Interviewer: What is the target, and where does the binder sit?

Designer: It is RsfS, a ribosomal silencing factor from Gammaproteobacteria. A nanobody covers a largely hydrophobic patch of strands, loops and helix, with acidic residues at one edge. Every structure and binding outcome here is a prediction, not a measurement.

Interviewer: The target sequence is MKKDSGKLKKLIIKILDDLKIEEIVALDVKPLTSITDFMIIGTGRSSRHIQSAAEKLIDEARKQGYRHLTLESDKGLGWTLVDFNDAIVHLMLPEARQLYALEKLWGTEKK

The starting nanobody, numbered sequentially, is EVQLVESGGGVVQPGGSLRLSCVASRITFPLPLMAWYRQTPGNQRDWLATIRVDGITFYADSVKGRFTVSRDNAKNTVYLQMNSLRPEDTALYYCRDLPFFYWGQGTLVTVSS

Predicted starting complex, target first:
């Protein structure tokens, strides 16, 4: 049974908000790529917060029938990433969030 | 579906140079954020360098000054120029489309006498 990617997006945003992830942005990337439907980006306060939030996100999403494909952390970049196939979640320290500016690179390149 | 293919690996003597390439295909626009990683057996993949679509670059301290990442957006290609190679640079080198989680298959670099 196919899952509604819009439902997955809303669930992820709610869970991340409950986990005190800040500056949550969801980008609809369907017009830009076929890899995933949504890119969800949020800022954590520490590496421990990001890792804990990713693990809890995975557990809570699984309870609602959404399993992840991969969990990857990049300790050098302050960046943890969870792939749910229809949505990709990026949790970043403030420095990485500002430096890479993912939402600016995607959100404005349609034009 | 994005496809990443690394090339340019090989065997080189210490102090030598190699230039790795990563060609992206099946894309509709230049990829916004590309990175190089390397991996030795039994270890996690280590980040080396990142390049943005606008050309801004970032490097790990371990390779700063020896490695240079660059890109040619017209060819959908990212390069890693590796100079002053050391035996500890021996690894499988990957390019990565950071926001989309895609890895290439890797290209092997061996630095030995």
């Amino acid at each position: 049974m196919k899952k509604d990617s819009g439902k997955l997006k809303k669930l992820i945003i709610k869970i991340l908000d409950d986990l005190k992830i800040e500056e949550i942005v969801a980008l609809d990337v369907k017009p830009l790529t076929s890899i995933t439907d949504f890119m969800i980006i949020g800022t954590g306060r520490s590496s421990r917060h990001i890792q804990s939030a990713a693990e809890k996100l995975i557990d809570e999403a699984r309870k609602q029938g959404y399993r992840h494909l991969t969990l990857e952390s990049d300790k050098g970049l302050g960046w943890t990433l969870v792939d749910f196939n229809d949505a990709i979640v990026h949790l970043m320290l403030p420095e990485a969030r500002q430096l890479y500016a993912l939402e600016k690179l995607w959100g404005t390149e349609k034009k | 579906e994005v496809q990443l293919v690394e090339s340019g690996g090989g065997v080189v003597q210490p102090g030598g140079s190699l230039r790795l390439s990563c060609v992206a295909s099946r894309i509709t626009f230049p990829l916004p954020l590309m990175a190089w990683y390397r991996q030795t057996p039994g270890n996690q993949r280590d980040w080396l360098a990142t390049i943005r679509v606008d050309g801004i670059t970032f490097y790990a301290d371990s390779v700063k000054g020896r490695f240079t990442v660059s890109r040619d957006n017209a060819k959908n290609t990212v390069y890693l120029q590796m100079n002053s190679l050391r035996p500890e640079d021996t690894a499988l080198y990957y390019c990565r489309d950071l926001p989309f989680f895609y890895w290439g298959q890797g290209t092997l670099v061996t630095v030995s006498s």

How do they meet?

Designer: The binder's CDR3 lies across the target's Ile35, Trp79, Leu81 and Trp106. CDR1 also reaches Trp106, while CDR2 meets the target's Leu99 and Tyr100. Each mutant is compared with the parent, the best design so far.

Interviewer: What does R96Y+L98W do in CDR3?

Designer: It is predicted to impair binding. In the parent, Arg96 forms a salt bridge with the target's Glu72, and Leu98 rests against its Trp79. The mutant has no reliable pose, so lost charge and added bulk are both only possible causes.

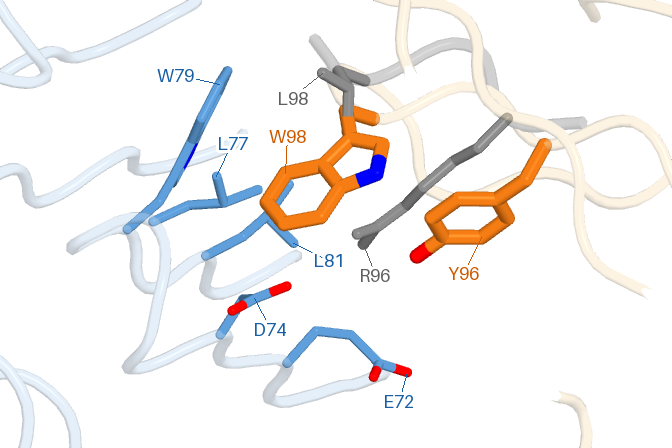
R96Y+L98W near target Glu72 and Trp79, with old side chains gray, new ones orange and target residues blue. The close-ups each come from a single predicted structure, whose polar contacts are dashed; some don't hold up in repeat predictions, and the text doesn't count them.

Interviewer: And P30V+P99V?

Designer: This pair is predicted to improve binding and becomes the parent. Position 30 in CDR1 makes no lasting contact either way. In CDR3, Val99 keeps proline's backbone hydrogen bond to the target's His90 and its packing on Trp106, exchanging Leu102 for Met39. The binder's Phe29, Val53 and Leu98 also gain contacts. Removing prolines may let the loops settle, but neither replacement can be credited alone.

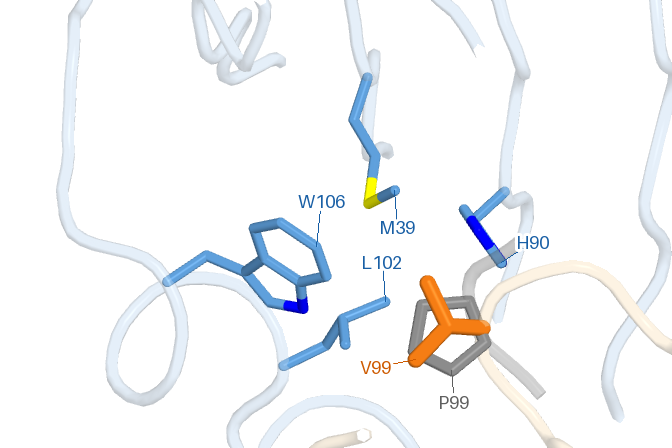
P99V beside target Met39, His90, Leu102 and Trp106.

Interviewer: What about L33Y in CDR1?

Designer: The replacement is predicted to impair binding. Leu33 touches the target's Trp79, Tyr100 and Leu105. Tyrosine adds hydrogen bonds to the target backbone at Tyr100 and Leu102, but leaves Trp79, and the binder's Phe29 loses target Ile35. The larger ring may disturb the loop's fit.

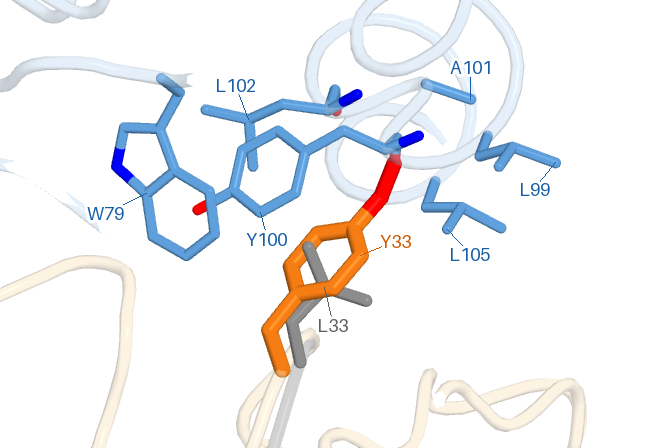
L33Y among target Trp79, Tyr100, Leu102 and Leu105.

Interviewer: How does F58Y fare in CDR2?

Designer: Predicted binding is essentially unchanged, so Phe58 stays. Both rings lie against the target's Leu99 and Tyr100. The hydroxyl adds a hydrogen bond to the Leu99 backbone, which perhaps only replaces one with water.

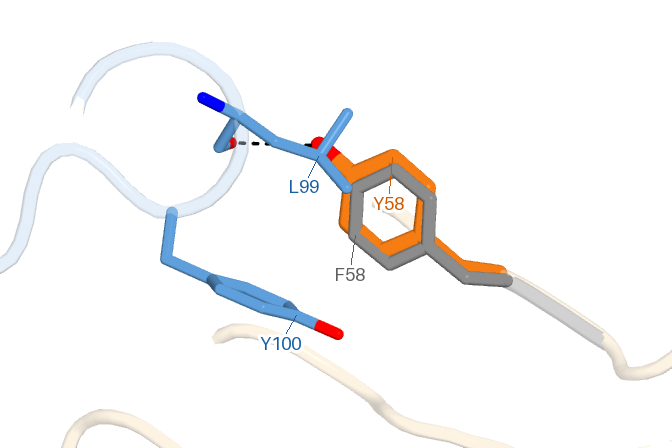
F58Y beside target Leu99 and Tyr100.

Interviewer: And F58V+F101W?

Designer: Together they are predicted to improve binding, and both carry forward. Val58 keeps the target's Leu99 but releases its Tyr100. In CDR3, Phe101 covers the target's Glu72, Trp79 and Leu81, and tryptophan extends that to Ser73, Asp74 and Thr80. A broad ring plausibly suits this strand surface, though its contribution is not isolated.

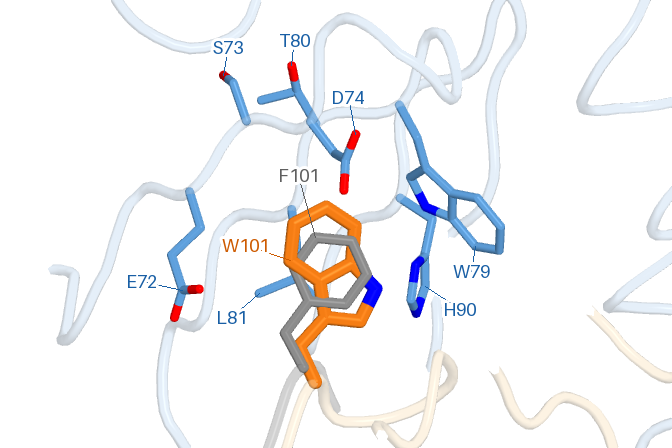
F101W against target Glu72, Ser73, Asp74, Trp79, Thr80 and Leu81.

Interviewer: What happens with D54H+R96F?

Designer: The pair is predicted to impair binding severely. The parent's Asp54, in CDR2, only grazes target Leu105, whereas Arg96 now pairs with the target's Glu72 and Asp74. No dependable pose emerges. Removing the positive charge from that acidic edge is my suspicion.

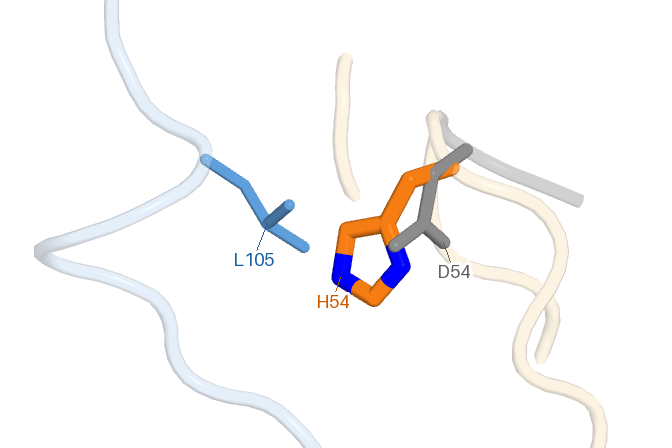
D54H near target Leu105, with the mutant laid onto the parent's pose.

Interviewer: And D54F+F100W?

Designer: This is predicted to impair binding greatly, and the pose is uncertain. The parent's Phe100, in CDR3, nestles among the target's Ile35, Ile88 and Trp106. Tryptophan may be too large there, although the new ring at binder position 54 could also contribute.

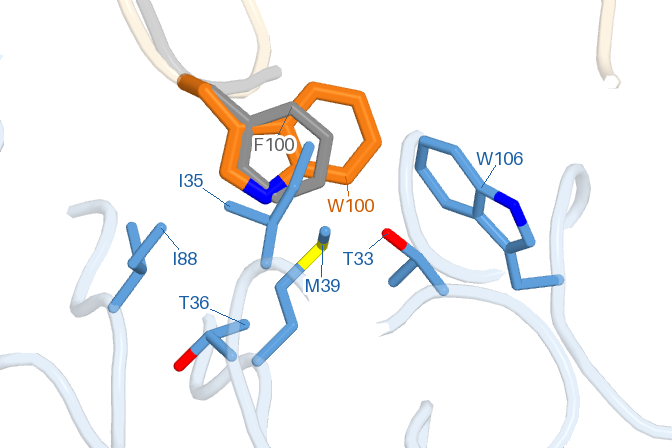
F100W among target Ile35, Met39, Ile88 and Trp106.

Interviewer: What does L98Y do?

Designer: It leaves predicted binding about level, and the parent stands. Tyrosine keeps leucine's contacts with the target's Leu77 and Trp79 and reaches its Tyr100. Meanwhile the binder's Leu33 and framework Trp47 lose packing, and Arg96 loses target Glu72. The gains and losses may cancel.

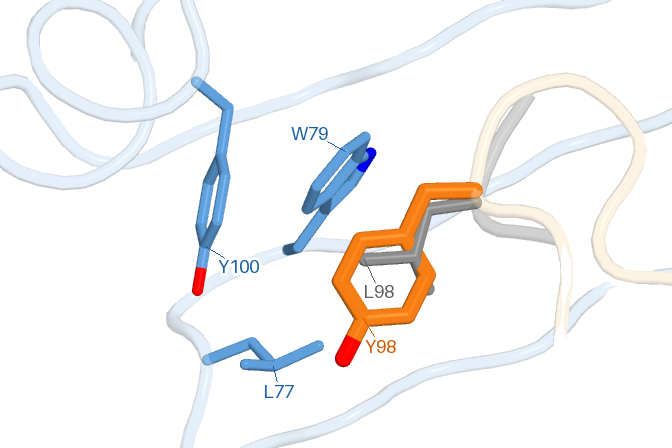
L98Y beside target Leu77, Trp79 and Tyr100.

Interviewer: What about L98I+W101R?

Designer: That combination is predicted to impair binding sharply. Ile98 keeps target Trp79 but loses Leu77. Arg101 abandons the surface tryptophan covers, moving to the target's Ile88 and a salt bridge with Asp83, while the binder's Arg96 loses target Asp74. The new ion pair apparently cannot offset the losses.

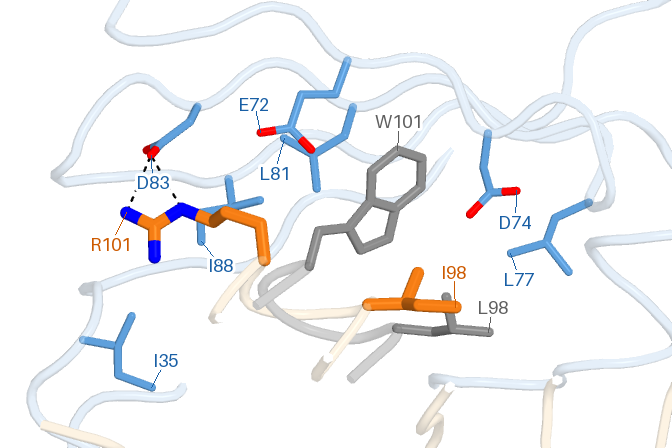
L98I+W101R near target Leu77, Leu81, Asp83 and Ile88.

Interviewer: And L98I alone?

Designer: Even alone, it is predicted to impair binding greatly. Isoleucine touches the target's Leu77 and Trp79, as leucine does. However, the binder's Trp101 slips off target Trp79 and Thr80, gaining a hydrogen bond to Glu72, which Arg96 releases. Branching next to the backbone may shift the neighbouring side chains.

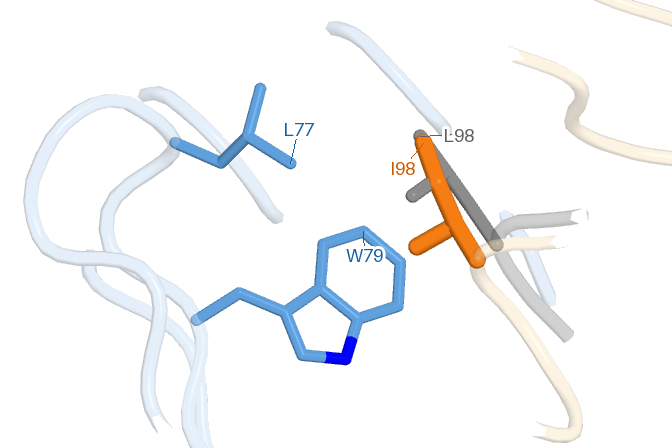
L98I beside target Leu77 and Trp79.

Interviewer: How does T28Y+F100M fare?

Designer: It is predicted to impair binding. In CDR1, Thr28 brushes the target's Leu32, and tyrosine merely brushes Lys111 as well. Met100 keeps the target's Ile35 and Ile88 but loses Trp106. The missing aromatic contact is a likely cause, though not isolated.

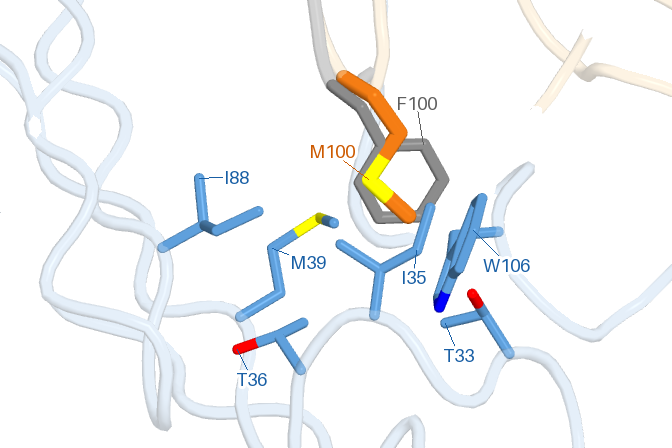
F100M among target Ile35, Ile88 and Trp106.

Interviewer: And F100E?

Designer: Glutamate is predicted to impair binding heavily. It too reaches the target's Ile35 and Ile88 while losing Trp106, and the binder's Leu33 loses target Leu102. Placing a charge among hydrophobic side chains is probably costly.

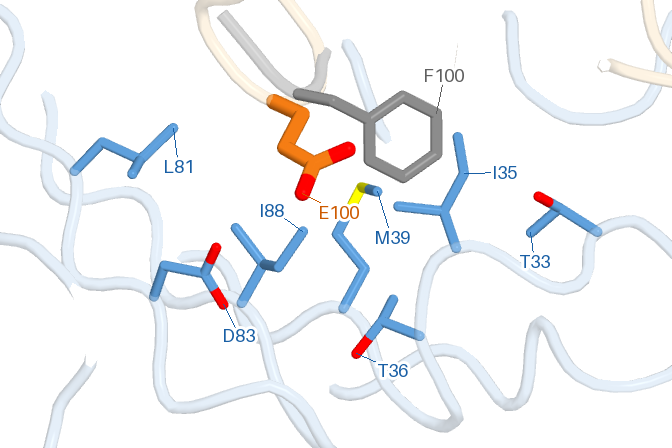
F100E near target Ile35, Met39, Asp83 and Ile88.

Interviewer: What follows from D54N+L98D?

Designer: These replacements are predicted to impair binding, and the nanobody docks differently. Asn54 moves from the target's Leu105 to Thr70. Asp98 gives up leucine's place on target Leu77 and Trp79 and just skims Trp106. An acid may suit that hydrophobic spot poorly, but the changed pose clouds the explanation.

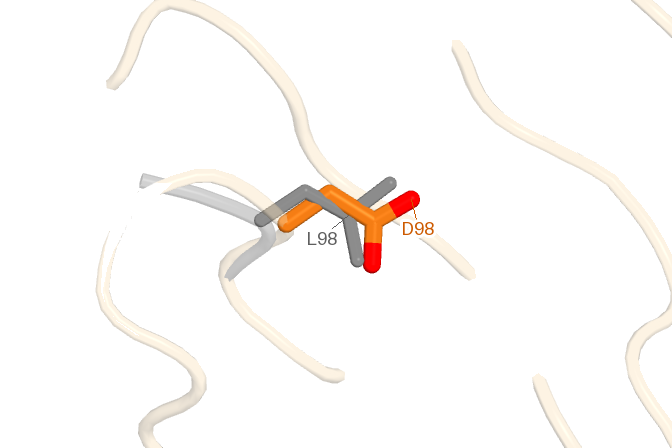
L98D, with the parent laid onto the new pose and no target residue close enough to draw.

Interviewer: What about V99D?

Designer: It is predicted to improve binding, making this mutant the parent. Aspartate loses valine's contact with target Met39, but keeps the His90 backbone hydrogen bond and Trp106 packing, and adds a hydrogen bond to Trp106. A short acid may be well placed to accept that bond from the indole NH. The gain comes despite the binder's Arg96 losing target Glu72 and its Arg52 approaching the like-charged Lys104.

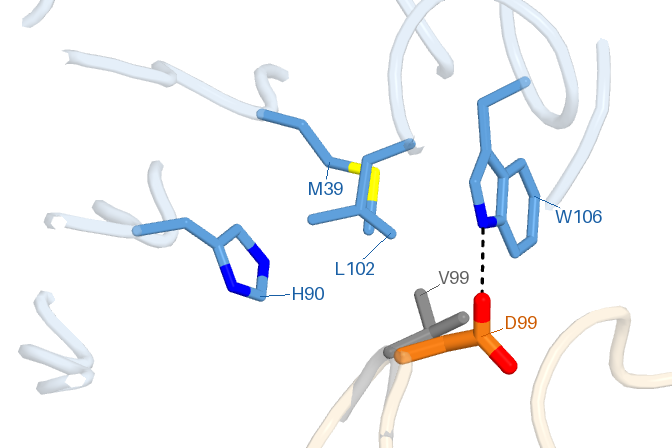
V99D beside target Met39, His90, Leu102 and Trp106.

Interviewer: What does F100E do in this parent?

Designer: Again it is predicted to impair binding severely. Glutamate loses phenylalanine's contacts with the target's Met39 and Trp106 and sits near its Asp83, where repulsion is likely. The binder's Arg96 regains target Glu72, without rescuing the mutant.

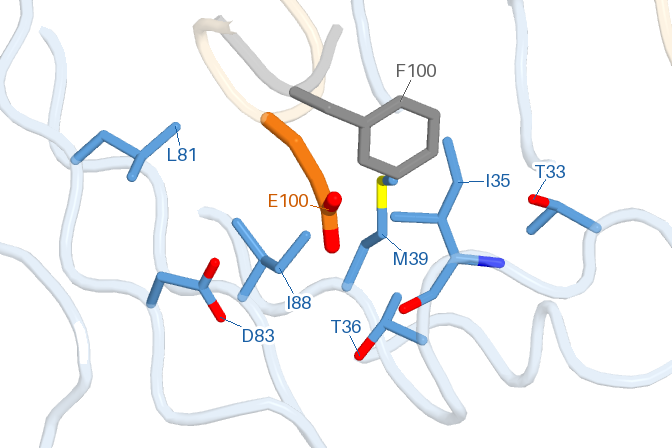
F100E near target Met39, Asp83 and Ile88.

Interviewer: And D54G+D99E?

Designer: The pair is predicted to impair binding greatly, with no trustworthy pose. The parent's Asp54 lies at the fringe of target Lys104 and Leu105, while Asp99 bonds to His90 and Trp106. Glutamate may be too long for that geometry, or glycine may loosen CDR2.

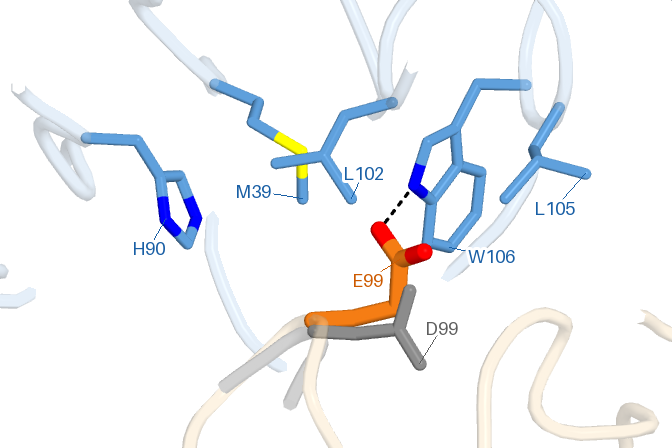
D99E near target His90, Leu105 and Trp106.

Interviewer: How about R52Y+L98A?

Designer: This mutant is predicted to impair binding strongly and also lacks a credible pose. In the parent, CDR2's Arg52 hydrogen-bonds to the target's Leu99 backbone and leans on Leu105, while Leu98 contacts target Trp79 and Tyr100. Losing either set could matter.

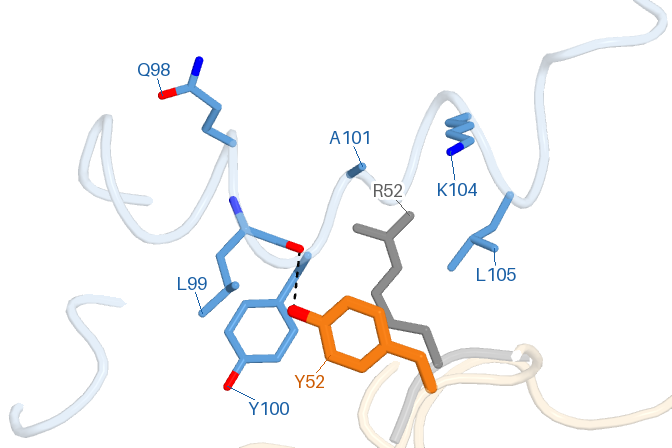
R52Y near target Leu99, Lys104 and Leu105.

Interviewer: And V58Y+W101R?

Designer: Together they are predicted to impair binding by a wide margin. Tyr58 adds a hydrogen bond to the target's Leu99 backbone. Arg101 forms a salt bridge with target Glu72 and keeps Leu81, but loses Ser73, Asp74 and Trp79. Since tyrosine at 58 is harmless in an earlier parent, losing tryptophan seems the likelier cause.

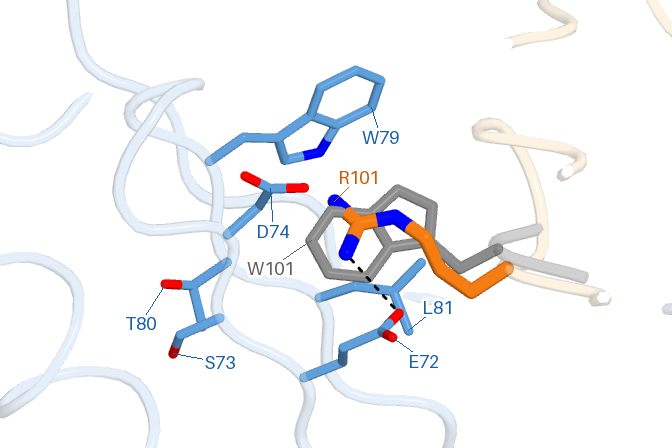
W101R beside target Glu72, Asp74, Trp79 and Leu81.

Interviewer: Which design comes out best?

Designer: The one carrying P30V+F58V+P99D+F101W. It is predicted to improve binding greatly over the start, with a confidently modelled interface.

Its sequence is EVQLVESGGGVVQPGGSLRLSCVASRITFVLPLMAWYRQTPGNQRDWLATIRVDGITVYADSVKGRFTVSRDNAKNTVYLQMNSLRPEDTALYYCRDLDFWYWGQGTLVTVSS

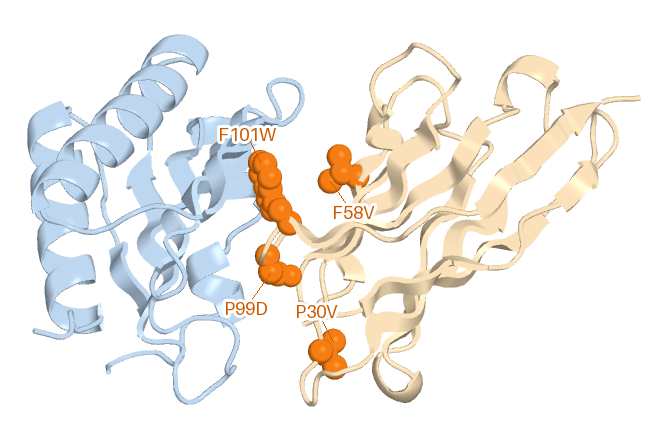
The final complex, target pale blue and binder pale orange, with side chains that differ from the start as orange spheres.

Interviewer: What does this target want from a binder?

Designer: The predictions favor a closely fitted CDR3. That means phenylalanine at 100 among the target's Ile35, Met39, Ile88 and Trp106, and aspartate at 99 bonding to its Trp106 and, through the backbone, His90. Binder position 98 suits leucine against target Trp79, with tyrosine tolerated. Tryptophan at 101 and arginine at 96, facing the target's strands and acidic edge, are also favored, though that evidence comes from paired replacements.

Around this core, the best design keeps Phe29, Pro32, Leu33 and Arg52 against the target's helical region, and Tyr37 bonded to target Asp74. The predictions argue against isoleucine at binder position 98, glutamate at 100 and tyrosine at 33, and less directly against arginine at 101. Added hydrogen bonds or salt bridges seem a poor trade when they disrupt the packing around them.